# Reading a minibinder's interface with a SnoaL-like protein

The starting design is a 64-residue minibinder with three helices, set against a bacterial SnoaL-like domain-containing protein.

Starting design: SALGMSPSEIYMMLDHGMTIDEMEDLLRAVRENPEGFTPDQQEQVIEAIERLLEIARERRRRRR

Target: MFTSPNPALNANKQVVYRILRELLDAGHWEKADELLSAEYLQHNPNAQSGRDAVVDYFTKVLKVKPQPLPERLNMKIIAVVAESDLVTVLYPRTVRDPKVAGGSYTTTWYDTWRIKDGKAVEHWDPALLGEVPDLR

The predicted pose of the binder on its target:
Amino acid sequence: MFTSPNPALNANKQVVYRILRELLDAGHWEKADELLSAEYLQHNPNAQSGRDAVVDYFTKVLKVKPQPLPERLNMKIIAVVAESDLVTVLYPRTVRDPKVAGGSYTTTWYDTWRIKDGKAVEHWDPALLGEVPDLR
Amino acid sequence: SALGMSPSEIYMMLDHGMTIDEMEDLLRAVRENPEGFTPDQQEQVIEAIERLLEIARERRRRRR
């Protein structure tokens, strides 16, 4: 899923794999300097740009504790697509059905990262204003 | 499956954006269904959700 026969796309997918595995899954945010650019331009309207901002969110707001690196990611992934300098990860997303008490439905989430010089420099997702986390 | 989720899956859901109502539902589910968590993991996840809810509710009040 995180490989490609094209060496450049493969390298970009591997950066994203490390972001998912080492930062998001295992909480090793001390490695953020290796994987995210200092500027890390954020297009989520509820989040601030910058490597320090995303590190602070997970380490100071959420207070995530580091865990052993998993052999397999602890998240469900539909696909990983790479083209040019972009990598997109698709996930299933379960959301509350406001019309059904206790009900839910499945839709899709994604993360798209732009990779430059072995680091993610830019990030997009489908967040809307008023969704948590609302950190702006 | 929100009930069979690991701590990291819950952190991913929080990062993926949720309404306040959805976060309240998640908090209740984690409290009532601790399967797959150590007590320390459950406590940490609950505290993270509560911190985000507090922030979100404060931001909602300021926008009104």

Helix 1 lies along a largely nonpolar surface, with binder M12 against target L24, M75 and Y91, and binder H16 against target Y91 and W109. Helix 2 presents acidic side chains to target R96, while helix 3 meets target L62 and the target's C-terminal tail. Every structure and binding effect described here comes from computation, and none from experiment. All changes are made in the binder.

## 1. Variant S1Q

Q: Binder S1 sits in the N-terminal loop and has no lasting contact with the target. What does S1Q do?

A: Predicted affinity is about the same, so the starting design stays. Glutamine finds no partner either, despite its longer reach.

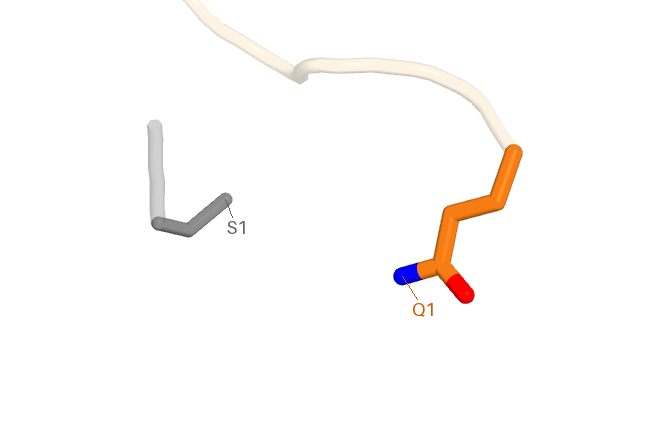
S1Q, with the old binder laid onto the new pose, shows the old side chain in gray and the new in orange; target residues, blue in other close-ups, are too distant to draw. Each close-up shows one of several predicted models, with close polar atoms joined by dashes; only those that persist from model to model count as bonds in the text.

## 2. Variant M12F, H16R

Q: In helix 1, M12 touches target L24, M75 and Y91, and H16 touches target Y91 and W109. How do M12F and H16R fare together?

A: Predicted binding hardly moves, and neither is kept. F12 trades target Y91 for target D25, while R16 retains the aromatic neighbours but loses a backbone hydrogen bond to target R93. The site seems to accommodate the larger pair without benefiting from it.

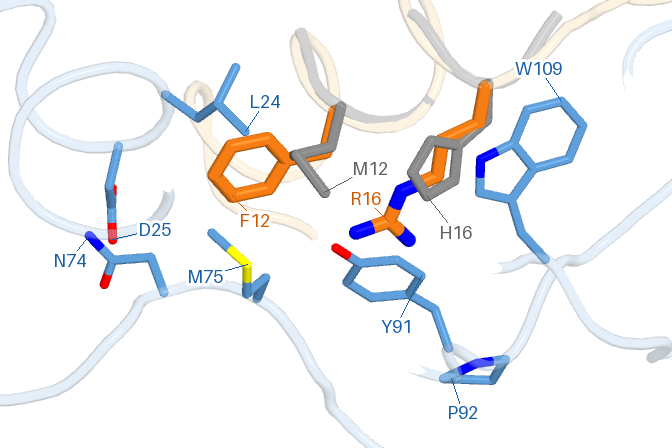
M12F and H16R among target L24, D25, M75, Y91 and W109.

## 3. Variant R59Q

Q: R59 in helix 3 forms a salt bridge with target D134, touches target L135 and hydrogen-bonds to the target backbone at D134 and R136. What follows from R59Q?

A: The change is predicted to strengthen binding greatly and is carried forward. Q59 keeps just the bond to the D134 backbone. Elsewhere, binder G4 and S6 gain hydrogen bonds to target K76 and N74, while binder H16 and E22 lose theirs to target R93 and R96. The local contacts do not explain the gain; the binder may settle differently as a whole.

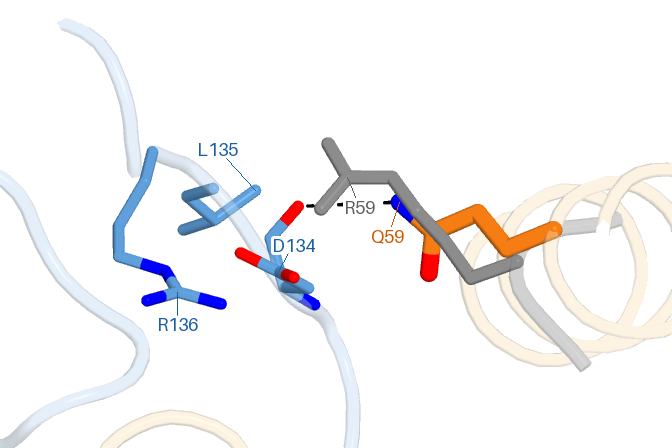
R59Q beside target D134, L135 and R136.

## 4. Variant A48Y

Q: A48 in helix 3 rests against target L62. How does A48Y compare with the best design so far?

A: Predicted affinity is far lower, and alanine stays. The variant cannot be placed reliably on the target, so its contacts are uncertain. A ring may be too large for a space that suits a methyl group.

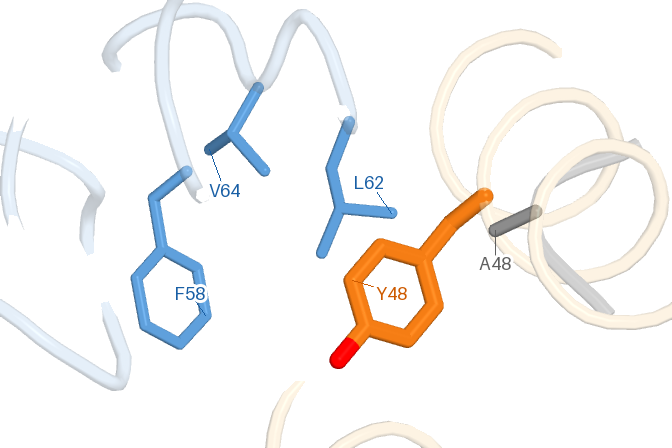
A48Y with target F58, L62 and V64.

## 5. Variant R51Q

Q: R51 in helix 3 hydrogen-bonds to the backbone of target V61 and lies against target K63, another positive residue. What is the effect of R51Q?

A: It is predicted to weaken binding and is dropped. Q51 only grazes target K60, V61 and K63. Arginine's reach to the backbone apparently outweighs any repulsion from the lysine.

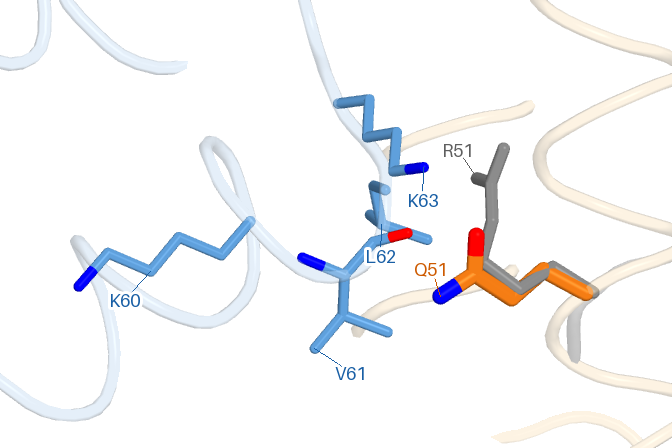
R51Q near target K60, V61, L62 and K63.

## 6. Variant E9W, Q59N

Q: E9 in helix 1 touches target M75 and engages target K76 through a salt bridge and a hydrogen bond to its backbone. Q59 in helix 3 bonds to the backbone of target D134. What do E9W and Q59N do?

A: The pair gives much lower predicted affinity and is discarded. N59 keeps its bond and W9 still touches M75, but the links to K76 vanish, including that from binder G4. Losing the acid is a plausible cause, though the changes are not separated.

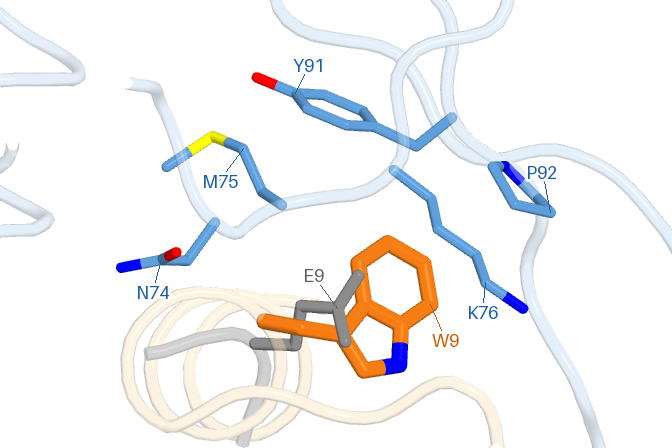
E9W with target N74, M75, K76 and Y91.

## 7. Variant E22Y

Q: E22 in helix 2 now only brushes target V95. What happens with E22Y?

A: Predicted binding weakens sharply, so glutamate remains. Y22 lies against target R96, a contact that does not account for the loss. Negative charge near that arginine may matter even without a salt bridge.

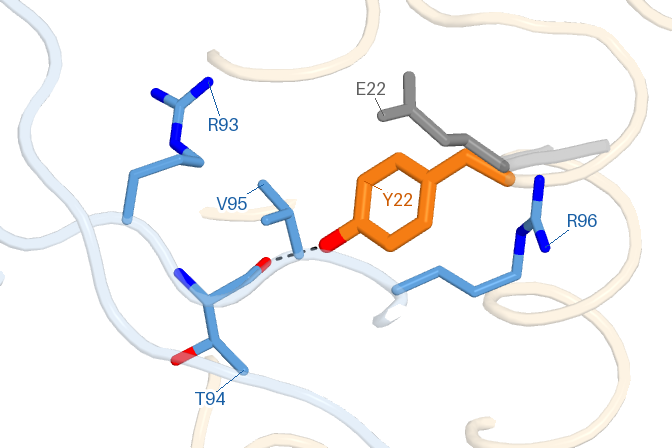
E22Y beside target R93, T94, V95 and R96.

## 8. Variant D15Y

Q: D15 in helix 1 sits against target Y57 and F58. How does D15Y fare?

A: Predicted affinity is higher, making this the best design so far. Y15 keeps those neighbours, reaches target A47 and V54, and hydrogen-bonds to target Q42, although binder G17 loses its backbone bond to target R93. A ring probably suits this nonpolar pocket better than a carboxylate, which is costly to remove from water.

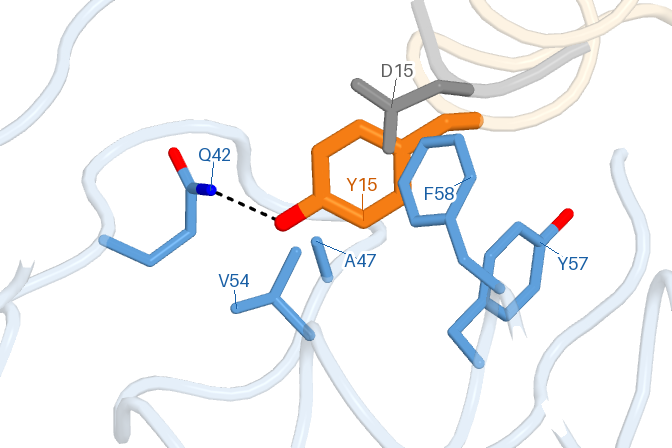
D15Y among target Q42, A47, V54, Y57 and F58.

## 9. Variant M13F, L52G

Q: M13 in helix 1 touches target R93, and L52 in helix 3 touches target Y57 and L62. What comes of M13F with L52G?

A: Together they are predicted to weaken binding and are left behind. F13 adds target W109, but G52 makes no stable contact, and binder M12 and A48 lose nonpolar contacts. Glycine removes a side chain and tends to destabilize helices, making it a suspect, but this variant alone cannot assign blame.

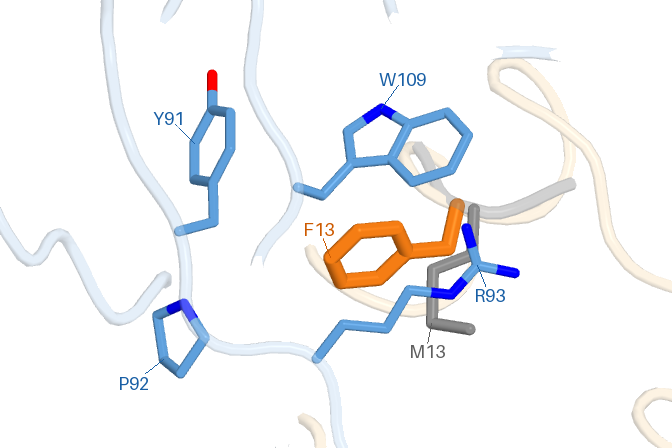
M13F with target Y91, P92, R93 and W109.

## 10. Variant M23L

Q: M23 in helix 2 has no persistent target contact in the best design so far. What does M23L do?

A: It leaves predicted affinity essentially unchanged and is not adopted. L23 also stays clear of the target, and as a nonpolar residue of similar size it probably fills the same role.

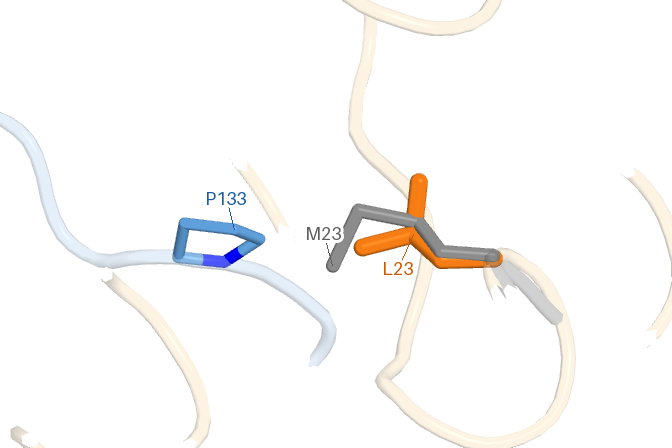
M23L near target P133.

## 11. Variant L3I, E9N

Q: L3 in the N-terminal loop grazes target T94, while E9 in helix 1 touches target M75 and pairs with target K76. How do L3I and E9N fare?

A: Predicted affinity falls steeply, and neither is kept. I3 has no firm contact, N9 only skims M75 and K76, and binder G4 and S8 lose hydrogen bonds. Both variants that remove E9 lose the salt bridge and do badly, which points to the glutamate, although each carries a second change.

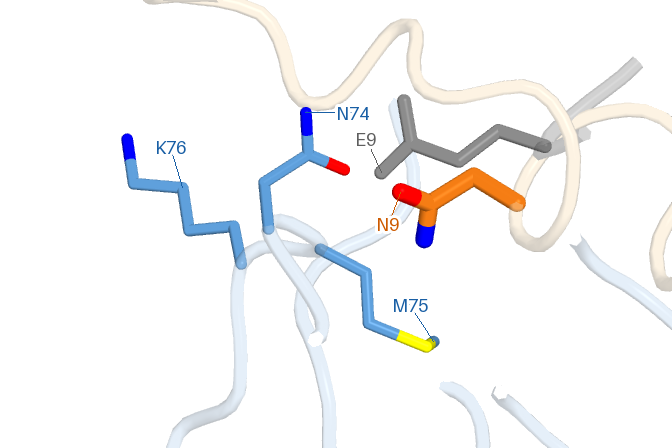
E9N beside target N74, M75 and K76.

## 12. Variant Y15H

Q: Y15 in helix 1 bonds to target Q42 amid target A47, V54, Y57 and F58. What is the effect of Y15H?

A: Histidine is predicted to weaken binding, so tyrosine stays. H15 retains only Y57 and F58. Its smaller ring seems too short to fill the pocket or reach Q42.

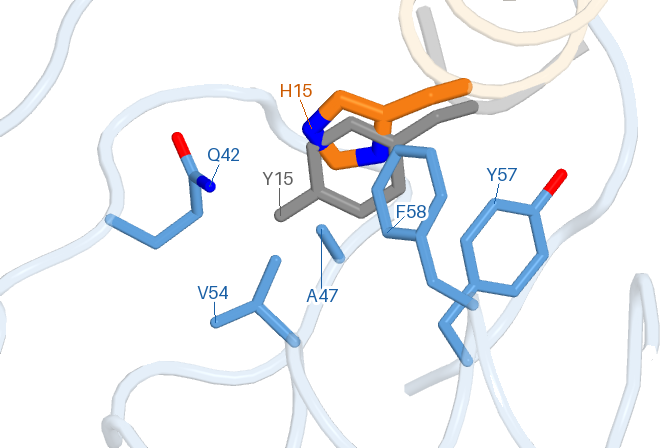
Y15H among target Q42, A47, V54, Y57 and F58.

## 13. Variant M23F

Q: M23 in helix 2 still lacks a regular partner on the target. What happens with M23F?

A: Predicted affinity is much lower, and the change is rejected. F23 does not engage the target either, but binder M12 loses target L24 and binder Y15 loses target A47. Since leucine is tolerated, the bulky, rigid ring may disturb the binder's own packing and shift helix 1.

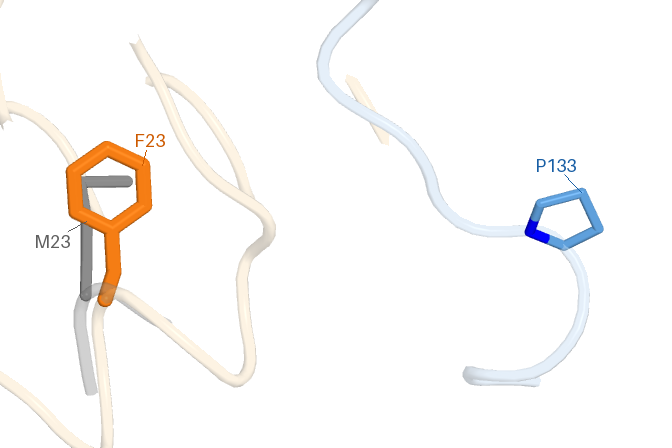
M23F near target P133.

## 14. Variant I20K

Q: I20 in helix 2 makes glancing contact with target E131. What does I20K do?

A: The change is predicted to weaken binding, and isoleucine remains. K20 brushes target V132 and forms no salt bridge with E131. The contacts offer no clear explanation, but they show that a nearby opposite charge does not guarantee a pairing.

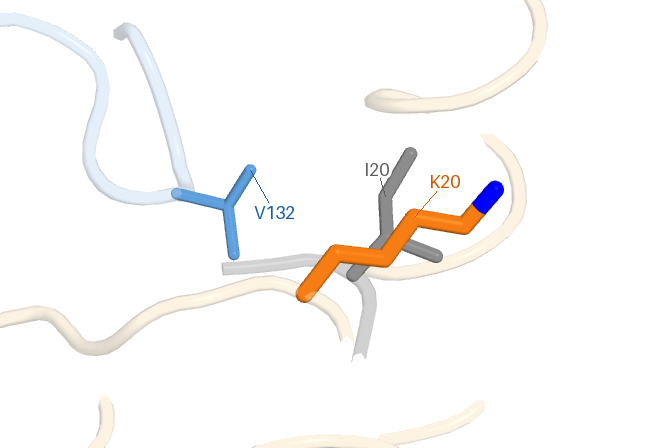
I20K near target V132.

## 15. Variant A48W

Q: A48 in helix 3 still meets target L62. How does A48W fare?

A: A large drop in predicted affinity rules it out. W48 touches target L62 and V64, but binder G4 loses its bond to target K76, and binder S8 parts from target D25. As with tyrosine, bulk here probably keeps the binder from seating properly.

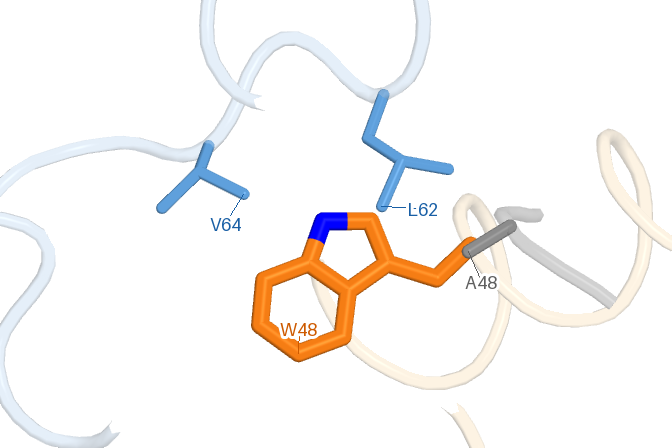
A48W against target L62 and V64.

## 16. Variant M13F

Q: M13 in helix 1 lies against target R93. What does M13F do on its own?

A: Predicted binding stays about level, so methionine is retained. F13 adds target W109, while binder M12 loses target L24 and M75, perhaps an even trade. This suggests that L52G drives the loss in variant 9.

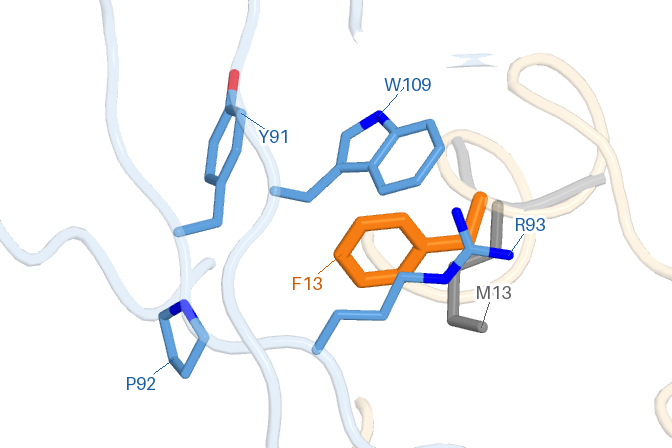
M13F beside target Y91, P92, R93 and W109.

## 17. Variant D21E, L52V

Q: D21 in helix 2 now has no consistent target contact, and L52 in helix 3 touches target Y57 and L62. What follows from D21E with L52V?

A: The pair is predicted to strengthen binding, and both are carried forward. E21 just reaches target R96, V52 switches to target P133, and binder G17 regains its backbone bond to target R93. A longer acid near the arginine or a better fit against the tail could be responsible; neither change is tested alone.

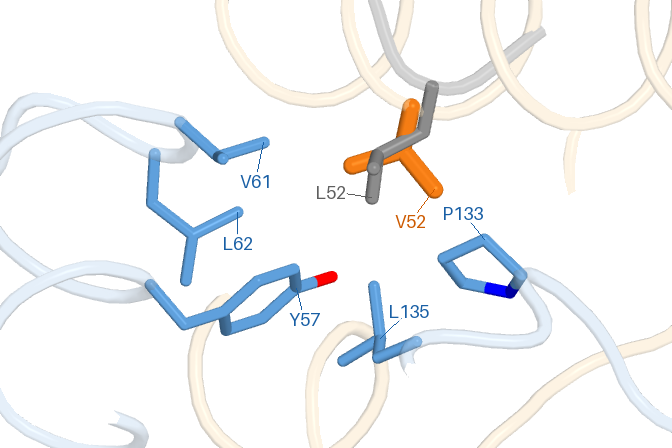
L52V with target Y57, L62, P133 and L135.

## 18. Variant Y11F

Q: Y11 in helix 1 leans on target L62 and V64. What is the effect of Y11F?

A: There is little difference in predicted affinity, and tyrosine stays. F11 has the same neighbours, suggesting that the ring matters more here than the hydroxyl.

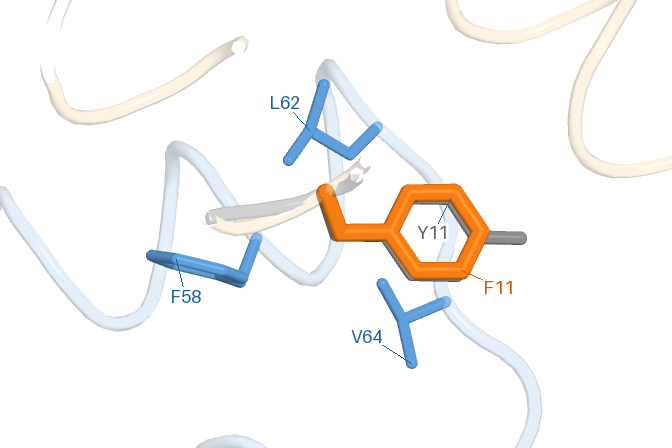
Y11F with target F58, L62 and V64.

## 19. Variant R63S

Q: Binder R63, at the end of helix 3, pairs with target D134 in the starting design but has no lasting contact now. What does R63S do?

A: Predicted binding is much the same, and the change is not kept. S63 also lacks a partner, so this position probably contributes little.

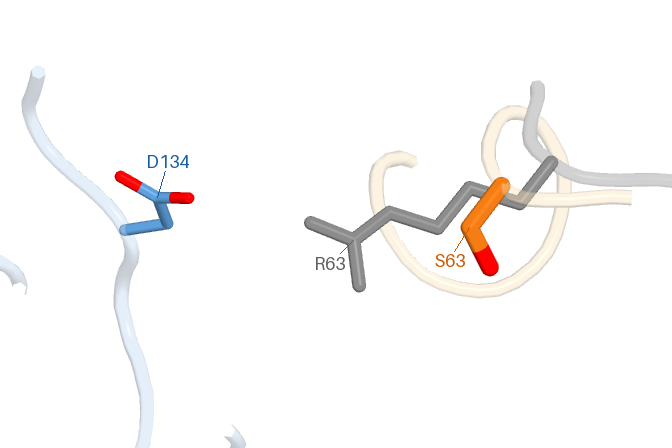
R63S near target D134.

## What this target wants from a binder

The best design overall is variant 17, which carries D15Y, D21E, L52V and R59Q. Its predicted affinity is far higher than that of the starting design, and its interface is modelled with confidence.

Final design: SALGMSPSEIYMMLYHGMTIEEMEDLLRAVRENPEGFTPDQQEQVIEAIERVLEIAREQRRRRR

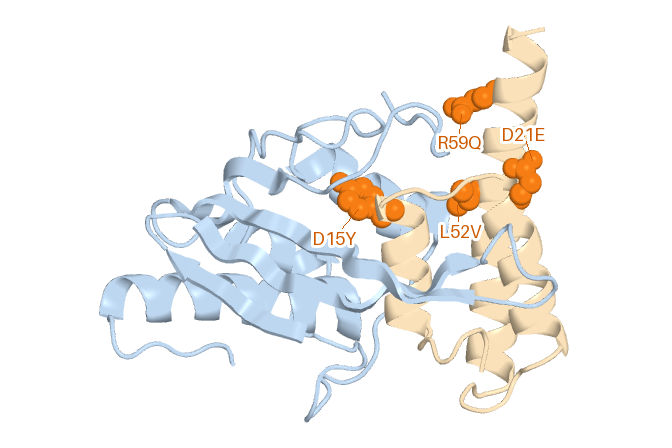
The final complex, with the target in pale blue, the binder in pale orange and side chains that differ from the start as orange spheres.

The predictions favor an interface built around helix 1. Binder position 15 does best with tyrosine, whose ring meets target V54, Y57 and F58 while its hydroxyl can reach target Q42. Around it, an aromatic residue at 11 covers target L62 and V64, a nonpolar one at 12 meets target L24 and M75, and H16 hydrogen-bonds to target W109 and D111. Glutamate at 9, paired with target K76, appears worth keeping.

On helix 3, the predictions favor a small alanine at 48, arginine at 51 to reach the target backbone, and glutamine over arginine at 59. Valine at 52 is favored in combination with glutamate at 21. Helix 2 does best keeping its acidic residues near target R96, with isoleucine at 20 and methionine or leucine at 23.

The predictions argue against large rings at binder positions 23 and 48, tyrosine at 22, lysine at 20, and probably glycine at 52. A bigger side chain can add a local contact and still lower predicted affinity, so each change is best judged across the whole interface.